Minibinder variants against 7,8-dihydroneopterin aldolase

The starting design is a 70-residue minibinder that lays two helices against 7,8-dihydroneopterin aldolase, a folate biosynthesis enzyme from Gammaproteobacteria. All structures and binding outcomes here come from computation, not from experiment.

Target: MDCVFIEGLEVEAIIGVLDWERTVEQRLLVDLDLGWDNRRPATSGALEDALDYAAVAGVARDCLREGRFHLLETAAEELASVLNERFGVTYRRIVLRKPGAVPGTKSVGVTIVRGGEA

Starting design: GPEREGMTPAEAEAEATRRIPQLLVRKEIPIAAVREKNAGGDPEYVAHQVQRIRETAAFSIDVTKDRLLN

Here is the predicted structure of the unmutated complex.
């Protein structure tokens, strides 16, 4: 299935349940794979047929920055909803990572997939 | 954004550098709170939470530079 992707988007966000996590912004890493028929823009040459990945990144950053989420699961679900609403993408694979949240790990995180067989 | 709405990269670097002491001082409050709340608790847990808070400072500096370039 054709996708447009964003890899390694860094967002400064309030995330987590610990007391300090409610007041200290943390680095959150975002990967997105979004279903899109790339043959359309490849054939037409028209920019409006392509998924605007810069706008996607901006919307994703704003969603996570403004949401002040407690759980990564909630953040991922809300981001999936927003991307569907704003861009009409059906297939969405979202990975959110918290670097260093557990001793001895590079990161911990969640992956969700929505839309299935886009 | 347009160049007229933000700083040059060199100016943003200099301004972010001037703000480093403020960014670091802001981290001392939550660090103190973690130590106080966990007094008598697991010292390795506290050390790890303090490290996590301190590590946010480098990213806050990077974000500050990006905002100034805006």
């Amino acid at each position: 299935m054709d996708c447009v992707f964003i890899e390694g988007l860094e967002v400064e966000a309030i995330i987590g349940v610990l007391d300090w996590e409610r007041t200290v912004e943390q680095r959150l890493l975002v990967d997105l794979d979004l279903g899109w028929d790339n043959r359309r823009p490849a054939t037409s040459g028209a920019l409006e047929d392509a998924l605007d990945y810069a706008a996607v990144a901006g919307v994703a950053r704003d969603c996570l920055r403004e949401g002040r989420f407690h759980l990564l699961e909630t953040a991922a679900e809300e981001l999936a909803s927003v991307l569907n609403e704003r861009f009409g993408v059906t297939y969405r694979r979202i990975v959110l990572r918290k670097p260093g949240a557990v001793p001895g790990t590079k990161s911990v995180g969640v992956t969700i997939v929505r839309g299935g067989e886009a | 954004g347009p160049e007229r709405e933000g700083m040059t990269p060199a100016e943003a670097e200099a301004e972010a550098t001037r703000r480093i002491p403020q960014l670091l001082v802001r981290k001392e409050i939550p660090i103190a709170a973690v130590r106080e709340k966990n007094a008598g608790g697991d010292p390795e847990y506290v050390a790890h939470q303090v490290q996590r808070i301190r590590e946010t400072a480098a990213f806050s500096i990077d974000v500050t530079k990006d905002r100034l370039l805006n």

On binder helix 1, P30 touches target V24, V34 touches target W20, and K37 forms a salt bridge with target D19. Helix 2 supplies the rest of the interface. Its H48 lies against the target's G100–P103 loop, while Q49, R52 and I53 gather around target W20, and T56 meets target V24 and Q26. Farther along, binder F59 covers the target strand residues E10, V11, E12 and R27, and binder S60, V63 and R67 all reach target E12.

Each variant is made from the best design so far and compared with it. Changes carry forward only where stated.

1. R52E is predicted to diminish binding sharply. Binder R52 lies against target W20 and A101, hydrogen-bonds to target Q26 and forms a salt bridge with target E21, despite the like charge of target K98 nearby. The variant cannot be placed reliably on the target. A likely cause is that the shorter, acidic glutamate turns attraction to E21 into repulsion.

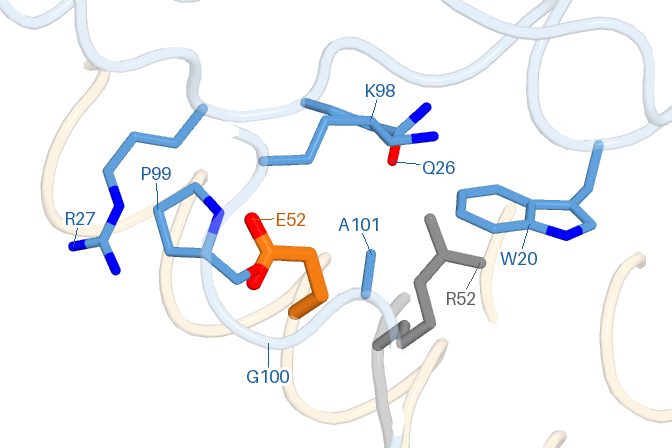
R52E, with the old side chain in gray, the new one in orange and target residues, including W20, Q26, K98 and A101, in blue. The close-ups each come from a single predicted structure, whose polar contacts are dashed; the text goes by what most predictions agree on, which may be fewer bonds.

2. Together, K37R, Y45F, I53L and F59M are predicted to diminish binding greatly. Before the changes, binder K37 pairs with target D19, Y45 grazes target L18, I53 rests on target W20 and F59 covers the strands. Each replacement keeps the broad chemical character of the original, yet no dependable binding arrangement emerges. Shape may matter here, but no single change can be blamed.

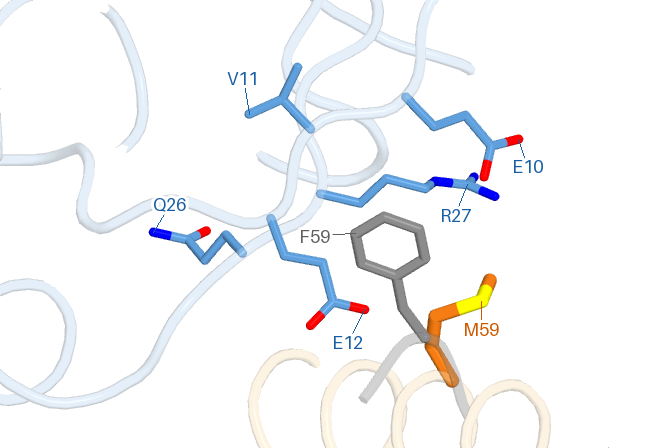
F59M beside target E10, V11, E12, Q26 and R27.

3. R26Q with F59W is predicted to boost binding. Binder position 26, on helix 1, makes no steady contact as either residue. Binder W59 keeps contact with target E10, E12 and R27 and adds a hydrogen bond to E10, though it gives up target V11, and binder V63 loses touch with E12. Tryptophan offers a broad ring and an NH donor, which plausibly suits this partly acidic surface, but neither change is tested alone. Both carry forward.

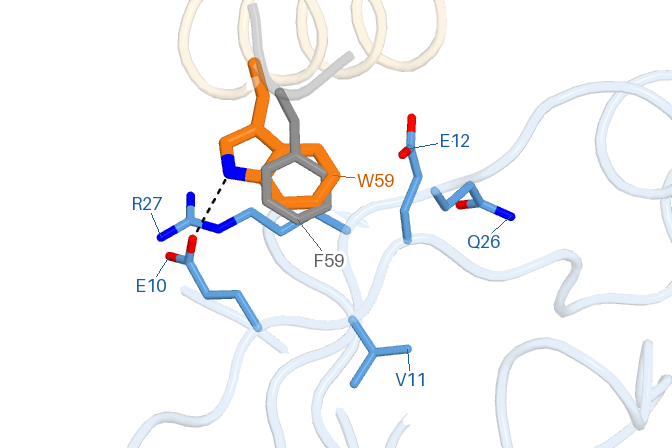
F59W with target E10, V11, E12, Q26 and R27.

4. For Q49F, the prediction is greatly diminished binding. Binder Q49 hydrogen-bonds to target W20, and with phenylalanine in its place the complex has no trustworthy model. The ring cannot reproduce the amide's hydrogen bond and may also be too bulky for the space.

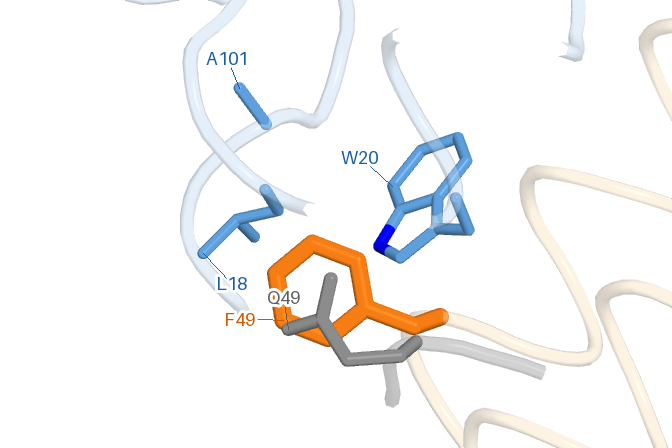
Q49F near target L18, W20 and A101.

5. H48E is predicted to diminish binding. Binder H48 hydrogen-bonds to the backbone of target G100 and sits against target V102 and P103, whereas glutamate retains only the P103 contact. A carboxylate is probably a poor cover for this largely nonpolar loop.

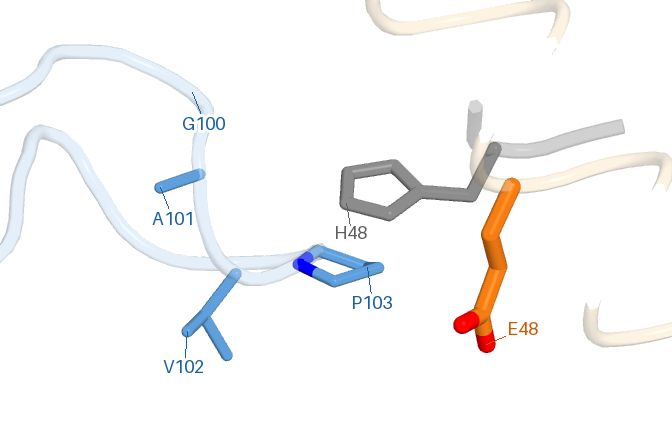
H48E at the target loop of G100, A101, V102 and P103.

6. H48F leaves predicted binding about the same. Phenylalanine gives up the hydrogen bond to target G100 but lies across target A101, V102 and P103. Taken with the glutamate result, this suggests that the hydrogen bond is dispensable when a ring still covers the loop. The best design so far keeps H48.

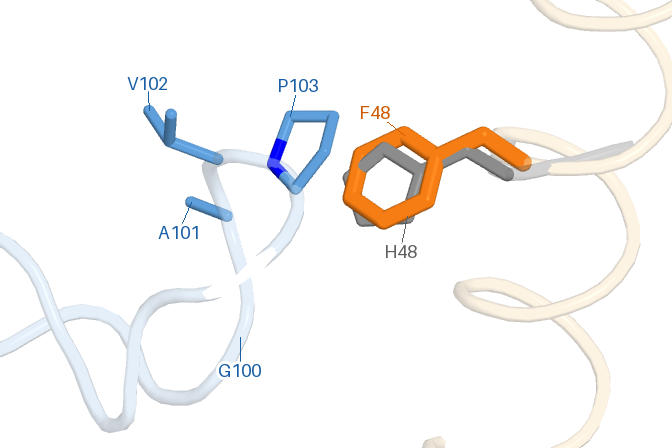
H48F alongside target G100, A101, V102 and P103.

7. A boost in binding is predicted for P30N. The binder's proline touches target V24, while asparagine instead meets target W20 and hydrogen-bonds to target T23. Elsewhere, binder R19 gains a salt bridge with target E25, binder Q26 reaches target T23, and binder W59 reaches target Q26, while binder V34 leaves W20. The new hydrogen bond may help, as may removing a proline from within helix 1. N30 carries forward.

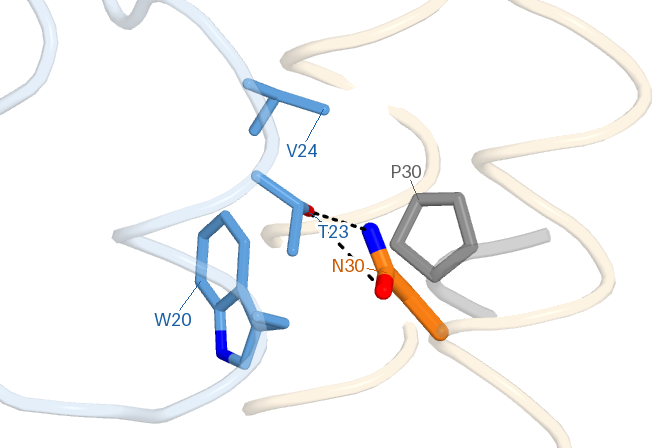
P30N with target W20, T23 and V24.

8. R52A is predicted to diminish binding. Alanine still touches target W20 but loses the arginine's salt bridge with target E21, hydrogen bond to target Q26 and contact with target A101. Binder H48 also loses its hydrogen bond to target G100. The loss is milder than the one R52E causes on the starting design, consistent with removing an attraction without introducing a repulsion.

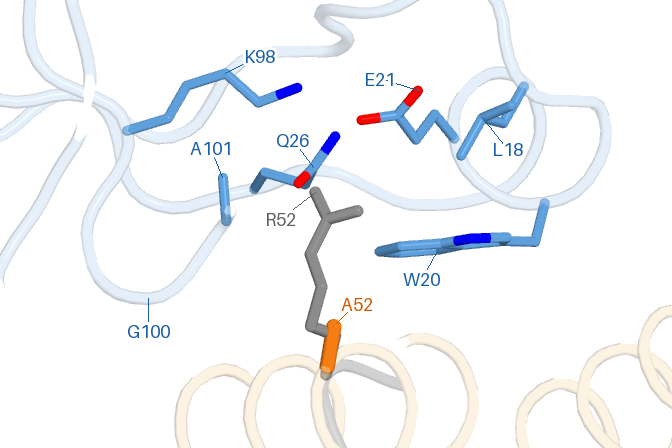
R52A among target W20, E21, Q26, K98 and A101.

9. Pairing R19S with H48F makes little difference to predicted binding. Binder R19, on helix 1, has salt bridges with target E12 and E25, and serine makes no steady contact. Binder F48 covers target A101, V102 and P103 as histidine does, without the bond to G100. The R19 bridges therefore seem to add little, unless the two changes offset each other.

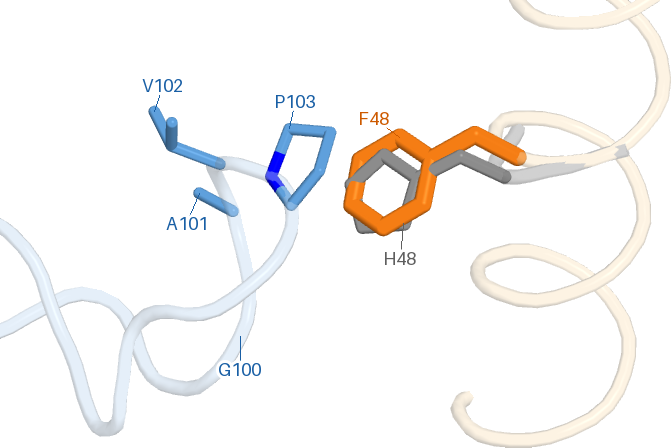
H48F against target residues G100 to P103.

10. K37L with Q49R is predicted to diminish binding severely, and the binder's position becomes uncertain. Leucine cannot keep binder K37's salt bridge with target D19. Arginine can donate hydrogen bonds, but it is longer than binder Q49 and charged, so it may fit poorly beside target W20. Either change, or both, could be responsible.

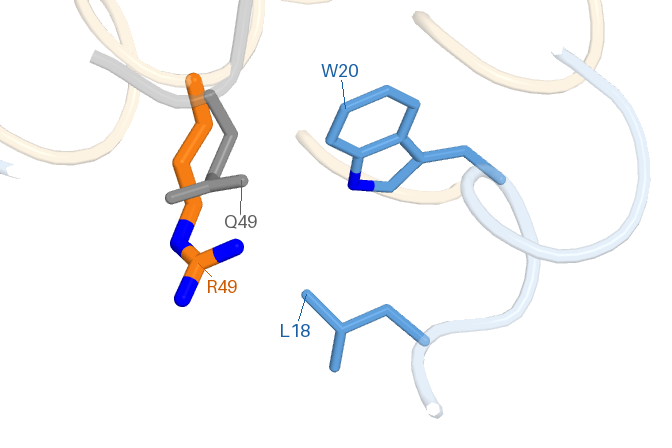
Q49R next to target L18 and W20.

11. The combination of R4E, A12G, V25A and H48F is predicted to boost binding. Binder position 4, in a loop, and positions 12 and 25, on helix 1, have no steady target contact before or after. Binder F48 again covers target A101, V102 and P103 without bonding to G100, and binder R19 loses its bridge to target E25. These contacts do not explain the gain, and H48F alone is neutral in variant 6. All four changes carry forward.

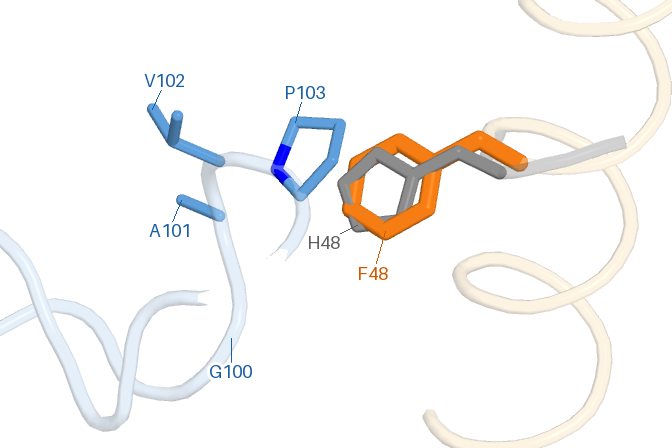
H48F and the target's G100, A101, V102 and P103.

12. N30V, R52Y, W59F and R67Q together are predicted to diminish binding greatly. Binder V30 touches target W20 and V24 but lacks the hydrogen bond to T23. Binder Y52 keeps the hydrogen bond to target Q26 and lies against W20, G100 and A101, but cannot form a salt bridge with E21. Binder F59 no longer reaches target Q26, and Q67 loses the bridge to target E12. Binder Q49 also stops bonding to W20. New contacts from binder K27 to target V24, V34 to W20 and S60 to E12 apparently fail to offset the lost polar pairings, although the individual effects cannot be separated.

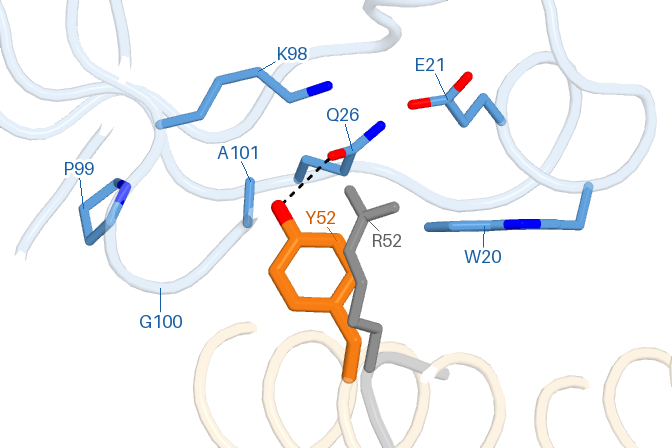
R52Y with target W20, E21, Q26, K98, G100 and A101.

13. With R67K, predicted binding is essentially unchanged. Both residues, late in binder helix 2, form a salt bridge with target E12, and lysine avoids the arginine's close approach to target R65. Either positive side chain appears adequate. The best design so far keeps R67.

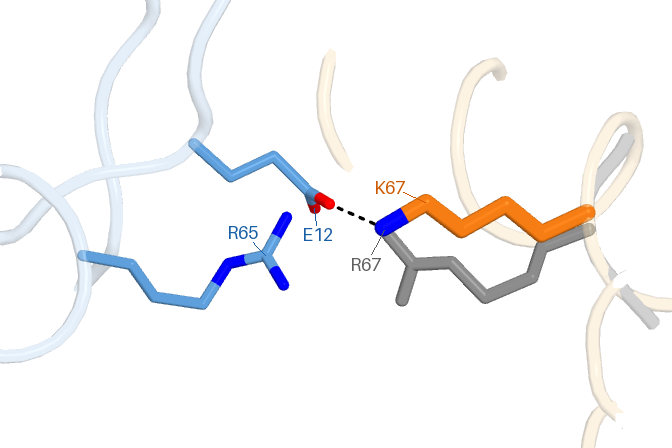
R67K near target E12 and R65.

14. Q49M, R52Y, I53W and V63L are jointly predicted to diminish binding steeply. The first three replace binder residues that surround target W20, including the one that pairs with target E21. The fourth enlarges binder V63, which by now touches target E12 again. The variant finds no reliable placement. Lost polar partners and crowding around W20 are both plausible causes.

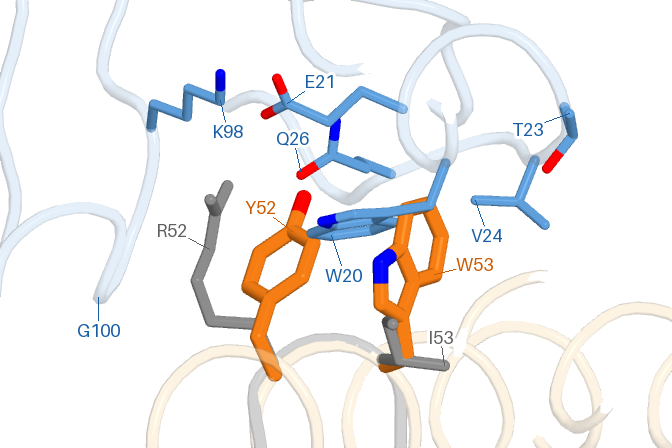
R52Y and I53W, with the variant laid onto the earlier design's pose, near target W20, E21, T23, V24 and Q26.

15. Greatly diminished binding is predicted for K37Y with R67N. Binder Y37 only brushes target D19, where lysine forms a salt bridge. Binder N67 has no steady contact in place of arginine's bridge to target E12, and binder V63 also slips off E12. Losing charge pairs on both helices probably accounts for the drop, but the share of each is unknown.

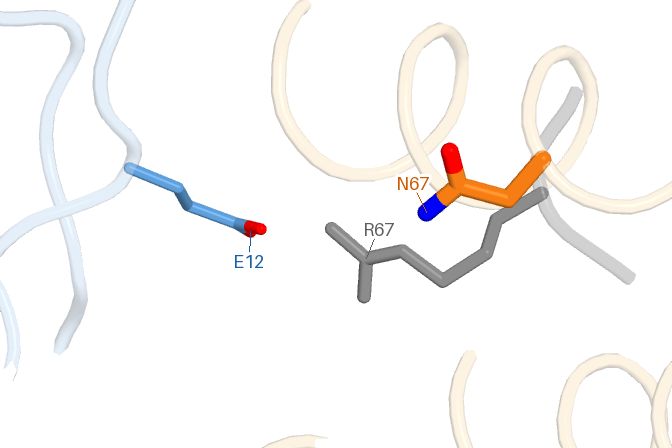
R67N beside target E12.

16. I53W with R67L is predicted to diminish binding heavily, leaving no credible model of the complex. Binder I53 rests on target W20, where a tryptophan may be too large, and leucine cannot replace binder R67's salt bridge with target E12. The two effects are not separated.

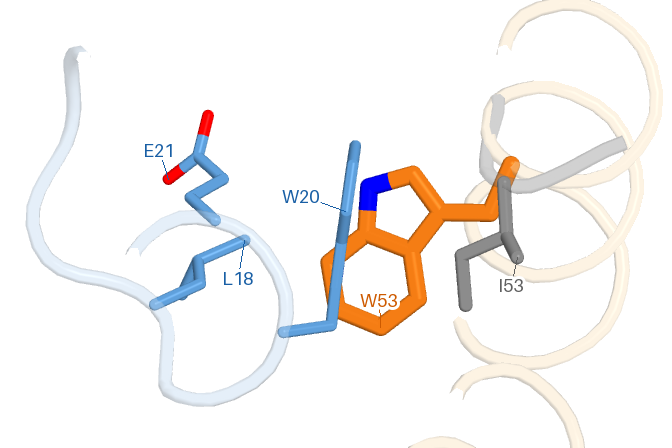
I53W, with the variant laid onto the earlier design's pose, near target L18, W20 and E21.

The best design overall is variant 11, which carries R4E, A12G, V25A, R26Q, P30N, H48F and F59W. Its interface is modelled with confidence, and it is predicted to bind far better than the starting design.

Final design: GPEEEGMTPAEGEAEATRRIPQLLAQKEINIAAVREKNAGGDPEYVAFQVQRIRETAAWSIDVTKDRLLN

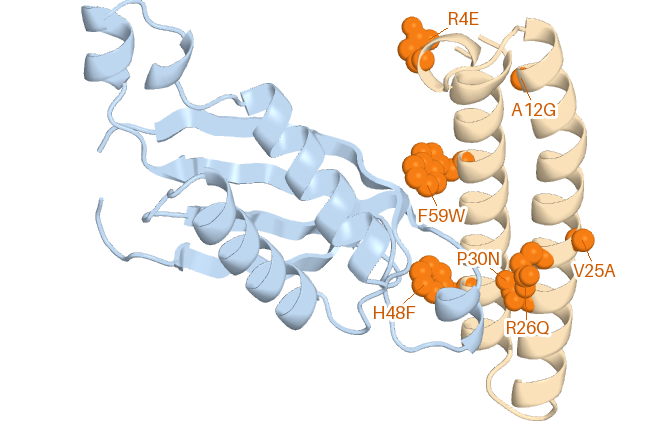
The whole final complex, with the target in pale blue, the binder in pale orange and the side chains that differ from the start as orange spheres.

The predictions favor a binder that surrounds target W20 and pairs positive side chains with the target's acidic residues. Around W20, they favor a small amide at binder position 30 that also bonds to target T23, a hydrogen-bonding glutamine at 49, isoleucine at 53, and an arginine at 52 that reaches target E21 and Q26. Binder Q26 adds contact with T23, and T56 with target Q26. Toward the edges, the favored residues are lysine at 37 for target D19 and arginine or lysine at 67 for target E12, which binder V63 also touches. Rings suit the remaining patches: histidine or phenylalanine at 48 over the G100–P103 loop, and tryptophan at 59 over the strands.

The predictions argue against glutamate at binder position 48 or 52, alanine at 52 and phenylalanine at 49. They also disfavor replacing I53 or removing the positive charge at 37 or 67, although that evidence comes only from variants with several changes.